The target is MmcQ-like protein.

Target sequence: MYRKLVEYCLSKKGAVEEYPFGPETTVIKVGGKMFALLPVTADDETASISLKCDPMIASNLREQHECVKPGYHLNKKHWNTVTADGSLSMDELQAMIDHSYDLVLRGMTKAAREAILMRIGG

Starting nanobody, numbered sequentially along the chain: EVQLVESGGGLVQPGGSLRLSCAASGFIFELWVMGWFRQAPGQEREFVALISPSGSDTDYSDSARGRFTISRDNAKNTVYLQMNSLKPEDTGVYFCAAGTPEYSFDVGDVKYWGQGTQVTVSS

Predicted complex (target, then binder):
Amino acid sequence: MYRKLVEYCLSKKGAVEEYPFGPETTVIKVGGKMFALLPVTADDETASISLKCDPMIASNLREQHECVKPGYHLNKKHWNTVTADGSLSMDELQAMIDHSYDLVLRGMTKAAREAILMRIGG
Amino acid sequence: EVQLVESGGGLVQPGGSLRLSCAASGFIFELWVMGWFRQAPGQEREFVALISPSGSDTDYSDSARGRFTISRDNAKNTVYLQMNSLKPEDTGVYFCAAGTPEYSFDVGDVKYWGQGTQVTVSS
């Protein structure tokens, strides 16, 4: 599961993998801003991913899904930590990743966002 | 099972109005870009409108802009298309669509389609 989530994050245009907190935590950034954070886990371990989320949607997801918790060591208003425990489909996890990516892009200037989206392969 | 069920289509005279609804189930509705496409006989499906997951951003085709309004109610898992000032060229089957967030939203970006509802604008 961990590898599938990282691969999907890196499929987003301009996404890059970094380890600013050491080798045990994968940070995925676009335009220098984090949109996903994953503890490095073995394939037989339950993976988790921390993602930026609209505050109202974040609150609703936490109420509706036990696997969705306030962001661990992150701004809890804007970040969720999601456990990939099988209760959410891969499509739903990918939609959460896409949501986080788009929020980060929307926080950029129009010029910076367009520079990222016009690039092919990175 | 993901389902998108459209309603509200029908026969209307030019200048009239219709409100389309799409009831969604089987997925986490509030995470998805929702939209409307339409298809006239012998034509490809064409984009009509989209709305972001939170409802804060919308976009329209040139033919819909100023006449149609897309909206969503995340508590009811429903997306709407208010169509005003209808013209004979608006005739077609209107499809509810769900996809992942992108700055463009074409047929290839759609993950789930509804069955469609017929809109006929005729005097």

All structures and binding effects here are computed predictions, not experimental measurements.

Q: How does the binder fare with I28L and E30I?

A: The predicted effect is probably negative, so the starting design stays. In its CDR1, Ile28 rests against target His65 and Glu92, while Glu30 touches target Ile57 and hydrogen-bonds to Asn60. An isoleucine side chain cannot make that bond, a possible cost, but the variant's placement is uncertain.

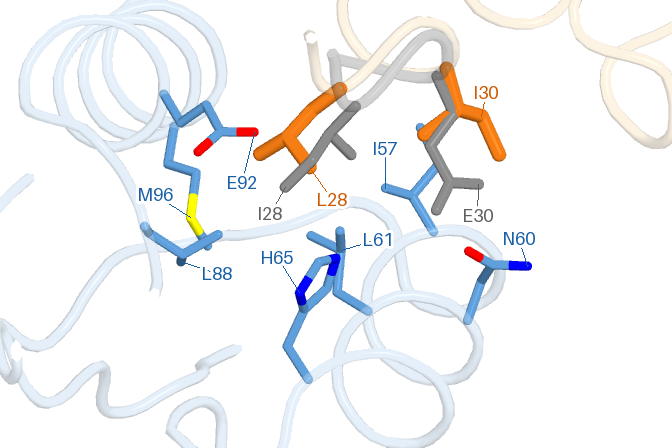
I28L and E30I near target Asn60, His65 and Glu92, with old side chains gray, new ones orange and target residues blue. Throughout, dashed lines are the polar contacts of just the one model drawn; the text counts only contacts that most of the models share.

Q: What about T100N and K111N in CDR3?

A: The predicted effect is negative, and neither is kept. Binder Thr100 lies against target Asp98, and binder Lys111 forms a salt bridge with target Asp91. No reliable complex emerges, but neutral asparagine cannot preserve that charge pairing, which may contribute.

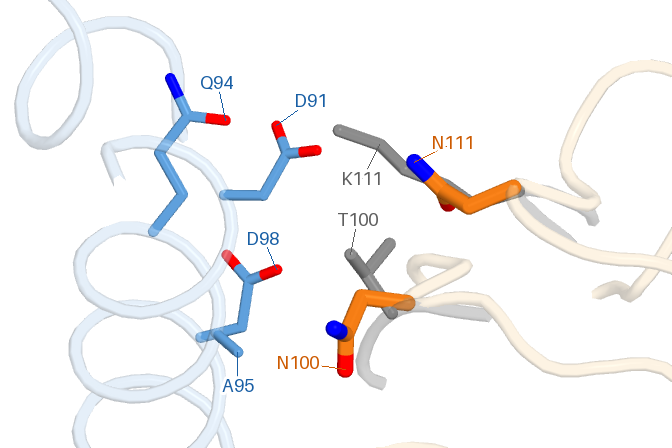
T100N and K111N beside target Asp91 and Asp98.

Q: What do P53F and D57E do in CDR2?

A: They are predicted to be neutral and are set aside. Binder Pro53 only grazes target Ile57 and His99, while binder Asp57 makes a salt bridge to target Arg106. Glutamate retains the charge, though the model cannot say whether the bridge survives.

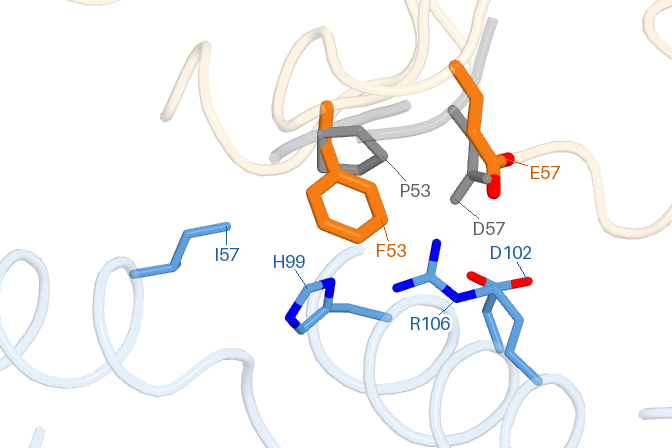
P53F and D57E near target Ile57, His99 and Arg106.

Q: How does Y103E compare?

A: Its predicted effect is negative, so tyrosine stays. This CDR3 ring lies against target Leu105, Arg113 and Leu117. The variant has no dependable placement, but glutamate presumably lacks the broad nonpolar surface this patch favors, despite the nearby arginine.

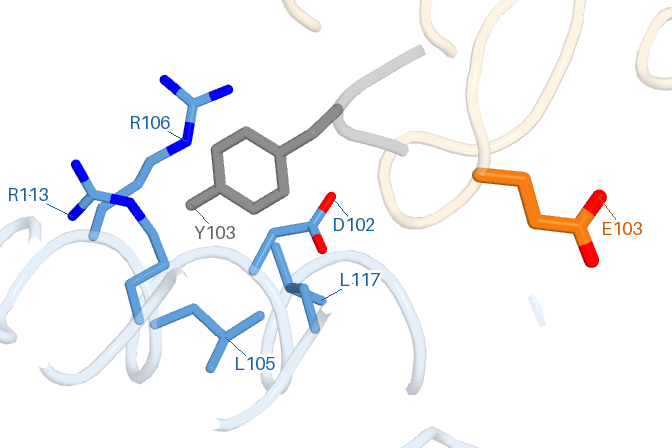
Y103E laid onto the earlier design's pose, with target Leu105, Arg113 and Leu117.

Q: And E30V with D57Q?

A: The prediction is negative, and both are dropped. Valine cannot reproduce binder Glu30's hydrogen bond to target Asn60, nor glutamine binder Asp57's salt bridge to target Arg106. Either loss could matter, and the new contacts are unresolved.

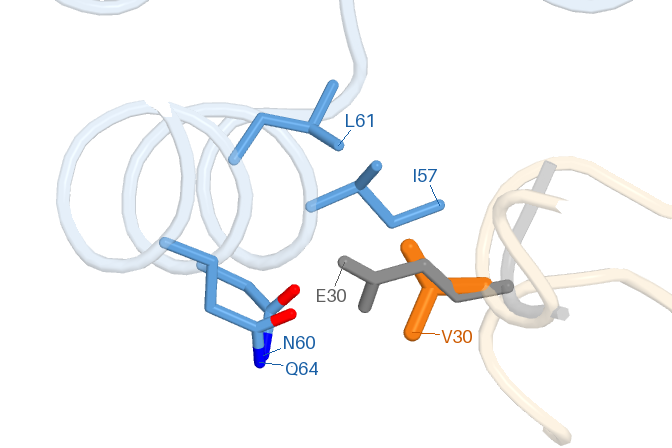
E30V beside target Ile57 and Asn60.

Q: What happens with L31I and V110I?

A: The predicted effect is strongly positive, making this the best design so far. In CDR1, Ile31 keeps leucine's contacts with target Leu61 and Met96 and adds Glu92 and Ala95, suggesting a snugger fit against the helices. Binder Thr100 gains contact with target Ala95 and a hydrogen bond to Asp98, and the backbone of binder Glu102 bonds to target Asp102. CDR3 position 110 has no lasting target contact before or after, but could contribute indirectly.

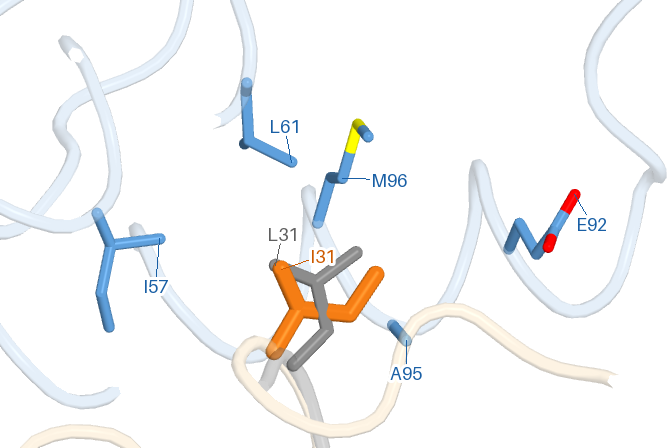
L31I among target Leu61, Glu92, Ala95 and Met96.

Q: What comes of adding S56R and P101I?

A: The pair has a positive predicted effect and is carried forward. In CDR2, Ser56 only brushes target Arg106, whereas Arg56 forms a salt bridge with target Asp54. In CDR3, Ile101 extends proline's contact with target Asp98 to Tyr101 and Asp102. Binder Tyr103 also reaches target Arg106, while contacts from binder Ile28, Trp32 and Ser54 are lost. Neither edit can be credited alone.

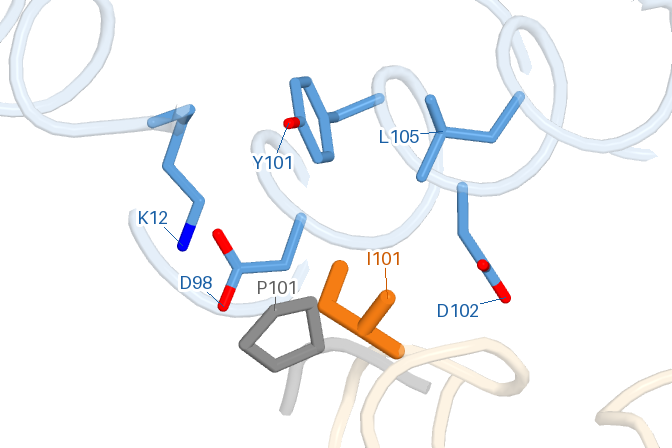
P101I near target Asp98, Tyr101 and Asp102.

Q: How do E30D and I31M fare in CDR1?

A: Their predicted effect is strongly negative, and they are discarded. Binder Asp30 hardly reaches target Ile57 and Asn60, losing glutamate's packing and hydrogen bond. Binder Met31 retains contact with target Ala95, Met96 and His99, isoleucine's partners in the best design so far, and adds Leu61. The shorter acid looks the likelier cause, though this variant does not isolate it.

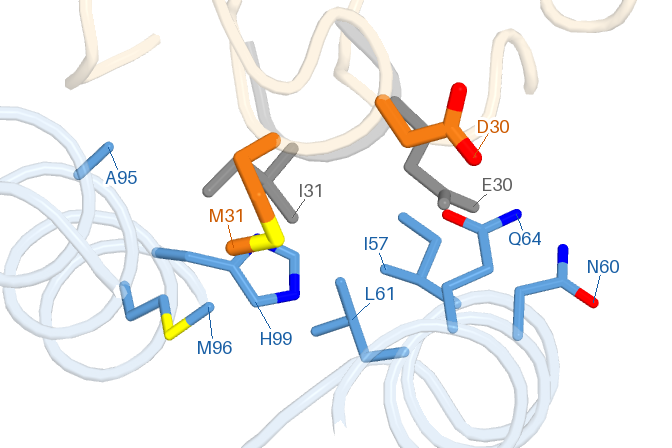
E30D and I31M with target Ile57, Asn60, Leu61 and Met96.

Q: What does V33H do?

A: The predicted effect is neutral, so valine remains. It scarcely meets target Asp102, whereas histidine at this CDR1 position hydrogen-bonds to that residue and touches target Arg106. The contacts do not explain why no benefit follows.

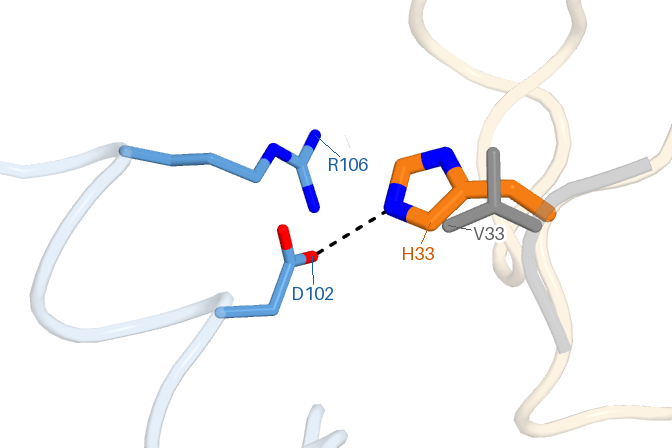
V33H beside target Asp102 and Arg106.

Q: What about P53A?

A: The prediction is essentially unchanged, and proline is retained. Binder Pro53 now rests on target His99, while the smaller alanine only skims it and Ile57. That contact appears to contribute little.

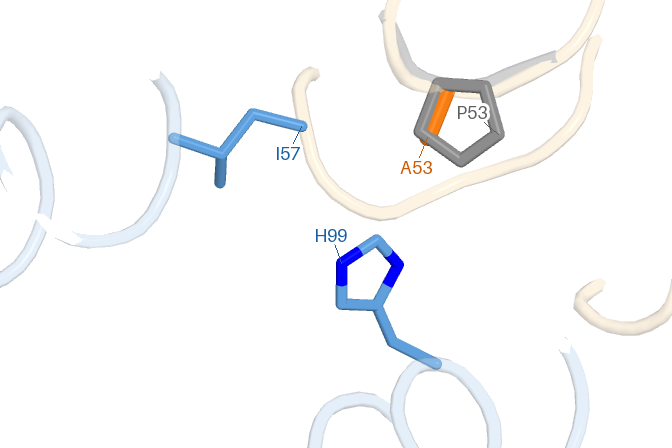
P53A near target Ile57 and His99.

Q: What follows from T100W with I101K?

A: A strongly negative effect is predicted, and neither edit is kept. Binder Thr100 hydrogen-bonds to target Asp98, and binder Ile101 lies along the same helix. Tryptophan may be too bulky here, but without a trustworthy structure its role cannot be separated from lysine's.

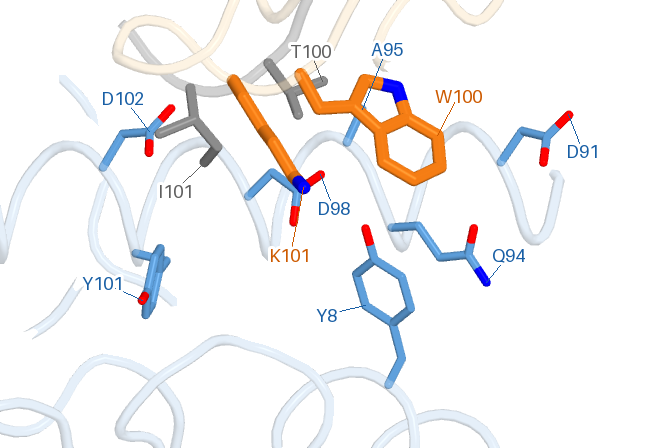
T100W and I101K with target Ala95, Asp98, Tyr101 and Asp102.

Q: How does I101S compare?

A: The predicted effect is positive, and this becomes the best design so far. Serine gives up isoleucine's packing against target Tyr101 and Asp102, still touches Asp98, and hydrogen-bonds to Asp102. A small hydroxyl plausibly suits this acidic surface better than a hydrocarbon. Binder Ile28 also regains target His65 and a backbone bond to Glu92, and binder Trp32 regains target Asp91, although binder Tyr103 stops packing against target Arg106.

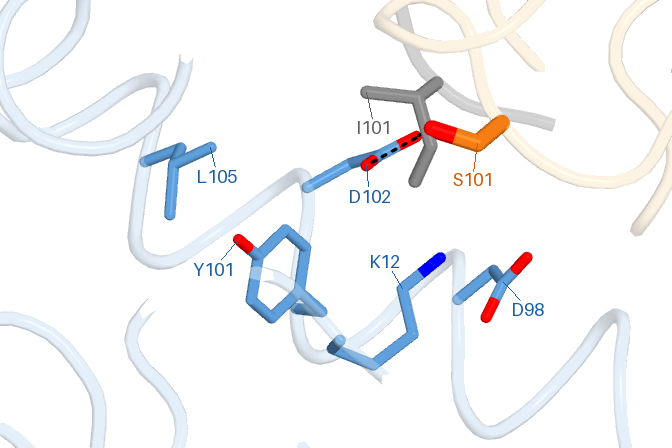
I101S beside target Asp98, Tyr101 and Asp102.

Q: What happens with R56Y?

A: Little change is predicted, so arginine stays. Binder Tyr56 makes only glancing contact with target Asp54 in place of the salt bridge, suggesting that the bridge is dispensable.

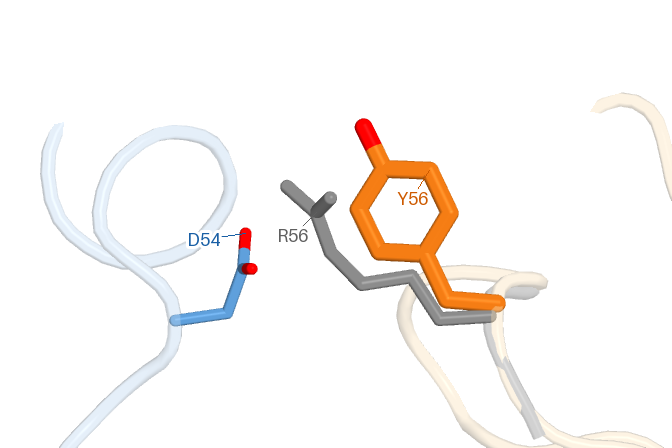
R56Y near target Asp54.

Q: And I31M by itself?

A: Its predicted effect is neutral, and isoleucine is kept. Methionine again adds target Leu61 to Ala95, Met96 and His99, and binder Trp32 gains a hydrogen bond to target Glu92. This tolerance points to E30D as the problem in the earlier pair, although binder position 101 has changed since then.

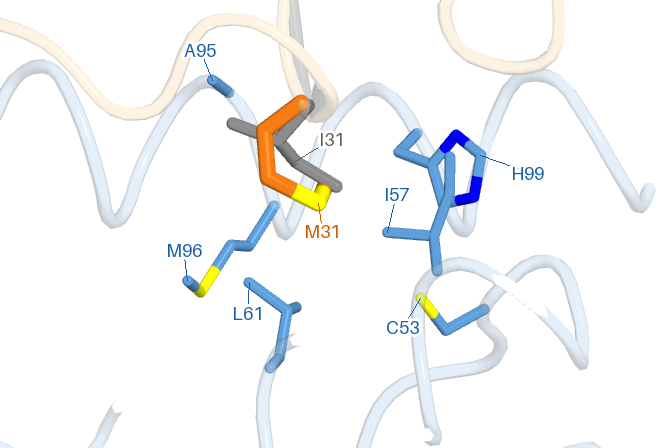
I31M among target Leu61, Ala95, Met96 and His99.

Q: What does S54N do in CDR2?

A: The predicted effect is negligible, and the edit is not adopted. Binder Asn54 touches target Asp54 as serine does and adds a hydrogen bond, which may merely replace one with water.

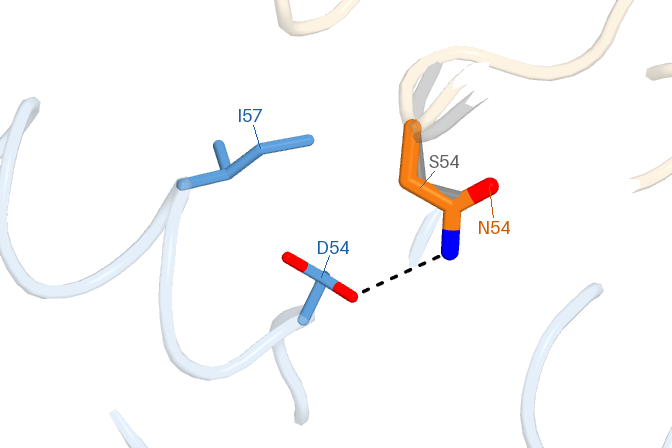
S54N beside target Asp54 and Ile57.

The best design overall carries L31I, S56R, P101S and V110I, with a strongly positive predicted effect relative to the start.

Final sequence: EVQLVESGGGLVQPGGSLRLSCAASGFIFEIWVMGWFRQAPGQEREFVALISPSGRDTDYSDSARGRFTISRDNAKNTVYLQMNSLKPEDTGVYFCAAGTSEYSFDVGDIKYWGQGTQVTVSS

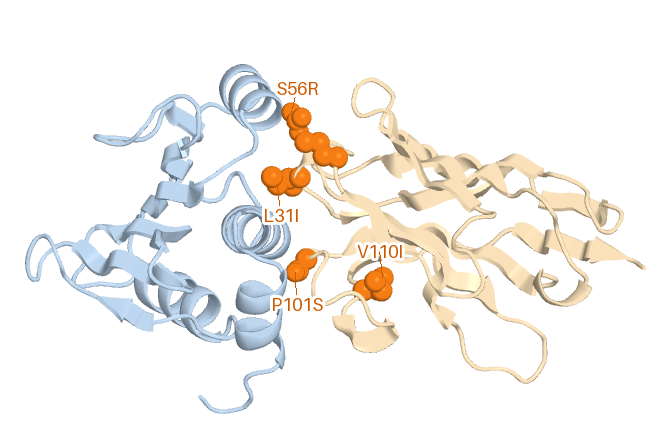
The whole final complex, with the target pale blue, the binder pale orange and side chains that differ from the start as orange spheres.

The predictions favor a binder that covers the target's helices with nonpolar side chains and well-placed polar partners. In CDR1, that means Ile28 against target His65 and Glu92, a glutamate at 30 long enough to reach target Asn60, and isoleucine or methionine at 31 against target Ala95, Met96 and His99. In CDR2, they lean toward an acid at 57 facing target Arg106. In CDR3, they favor small hydroxyl residues at 100 and 101 for target Asp98 and Asp102, tyrosine at 103 for target Leu105, Arg113 and Leu117, and lysine at 111 for target Asp91. The preferences at binder positions 28, 30, 57, 100 and 111 rest on paired edits and are less certain.

The models argue against shortening binder Glu30, putting an acid at 103, or combining large residues at 100 and 101. Extra hydrogen bonds from binder positions 33 and 54 bring no predicted gain.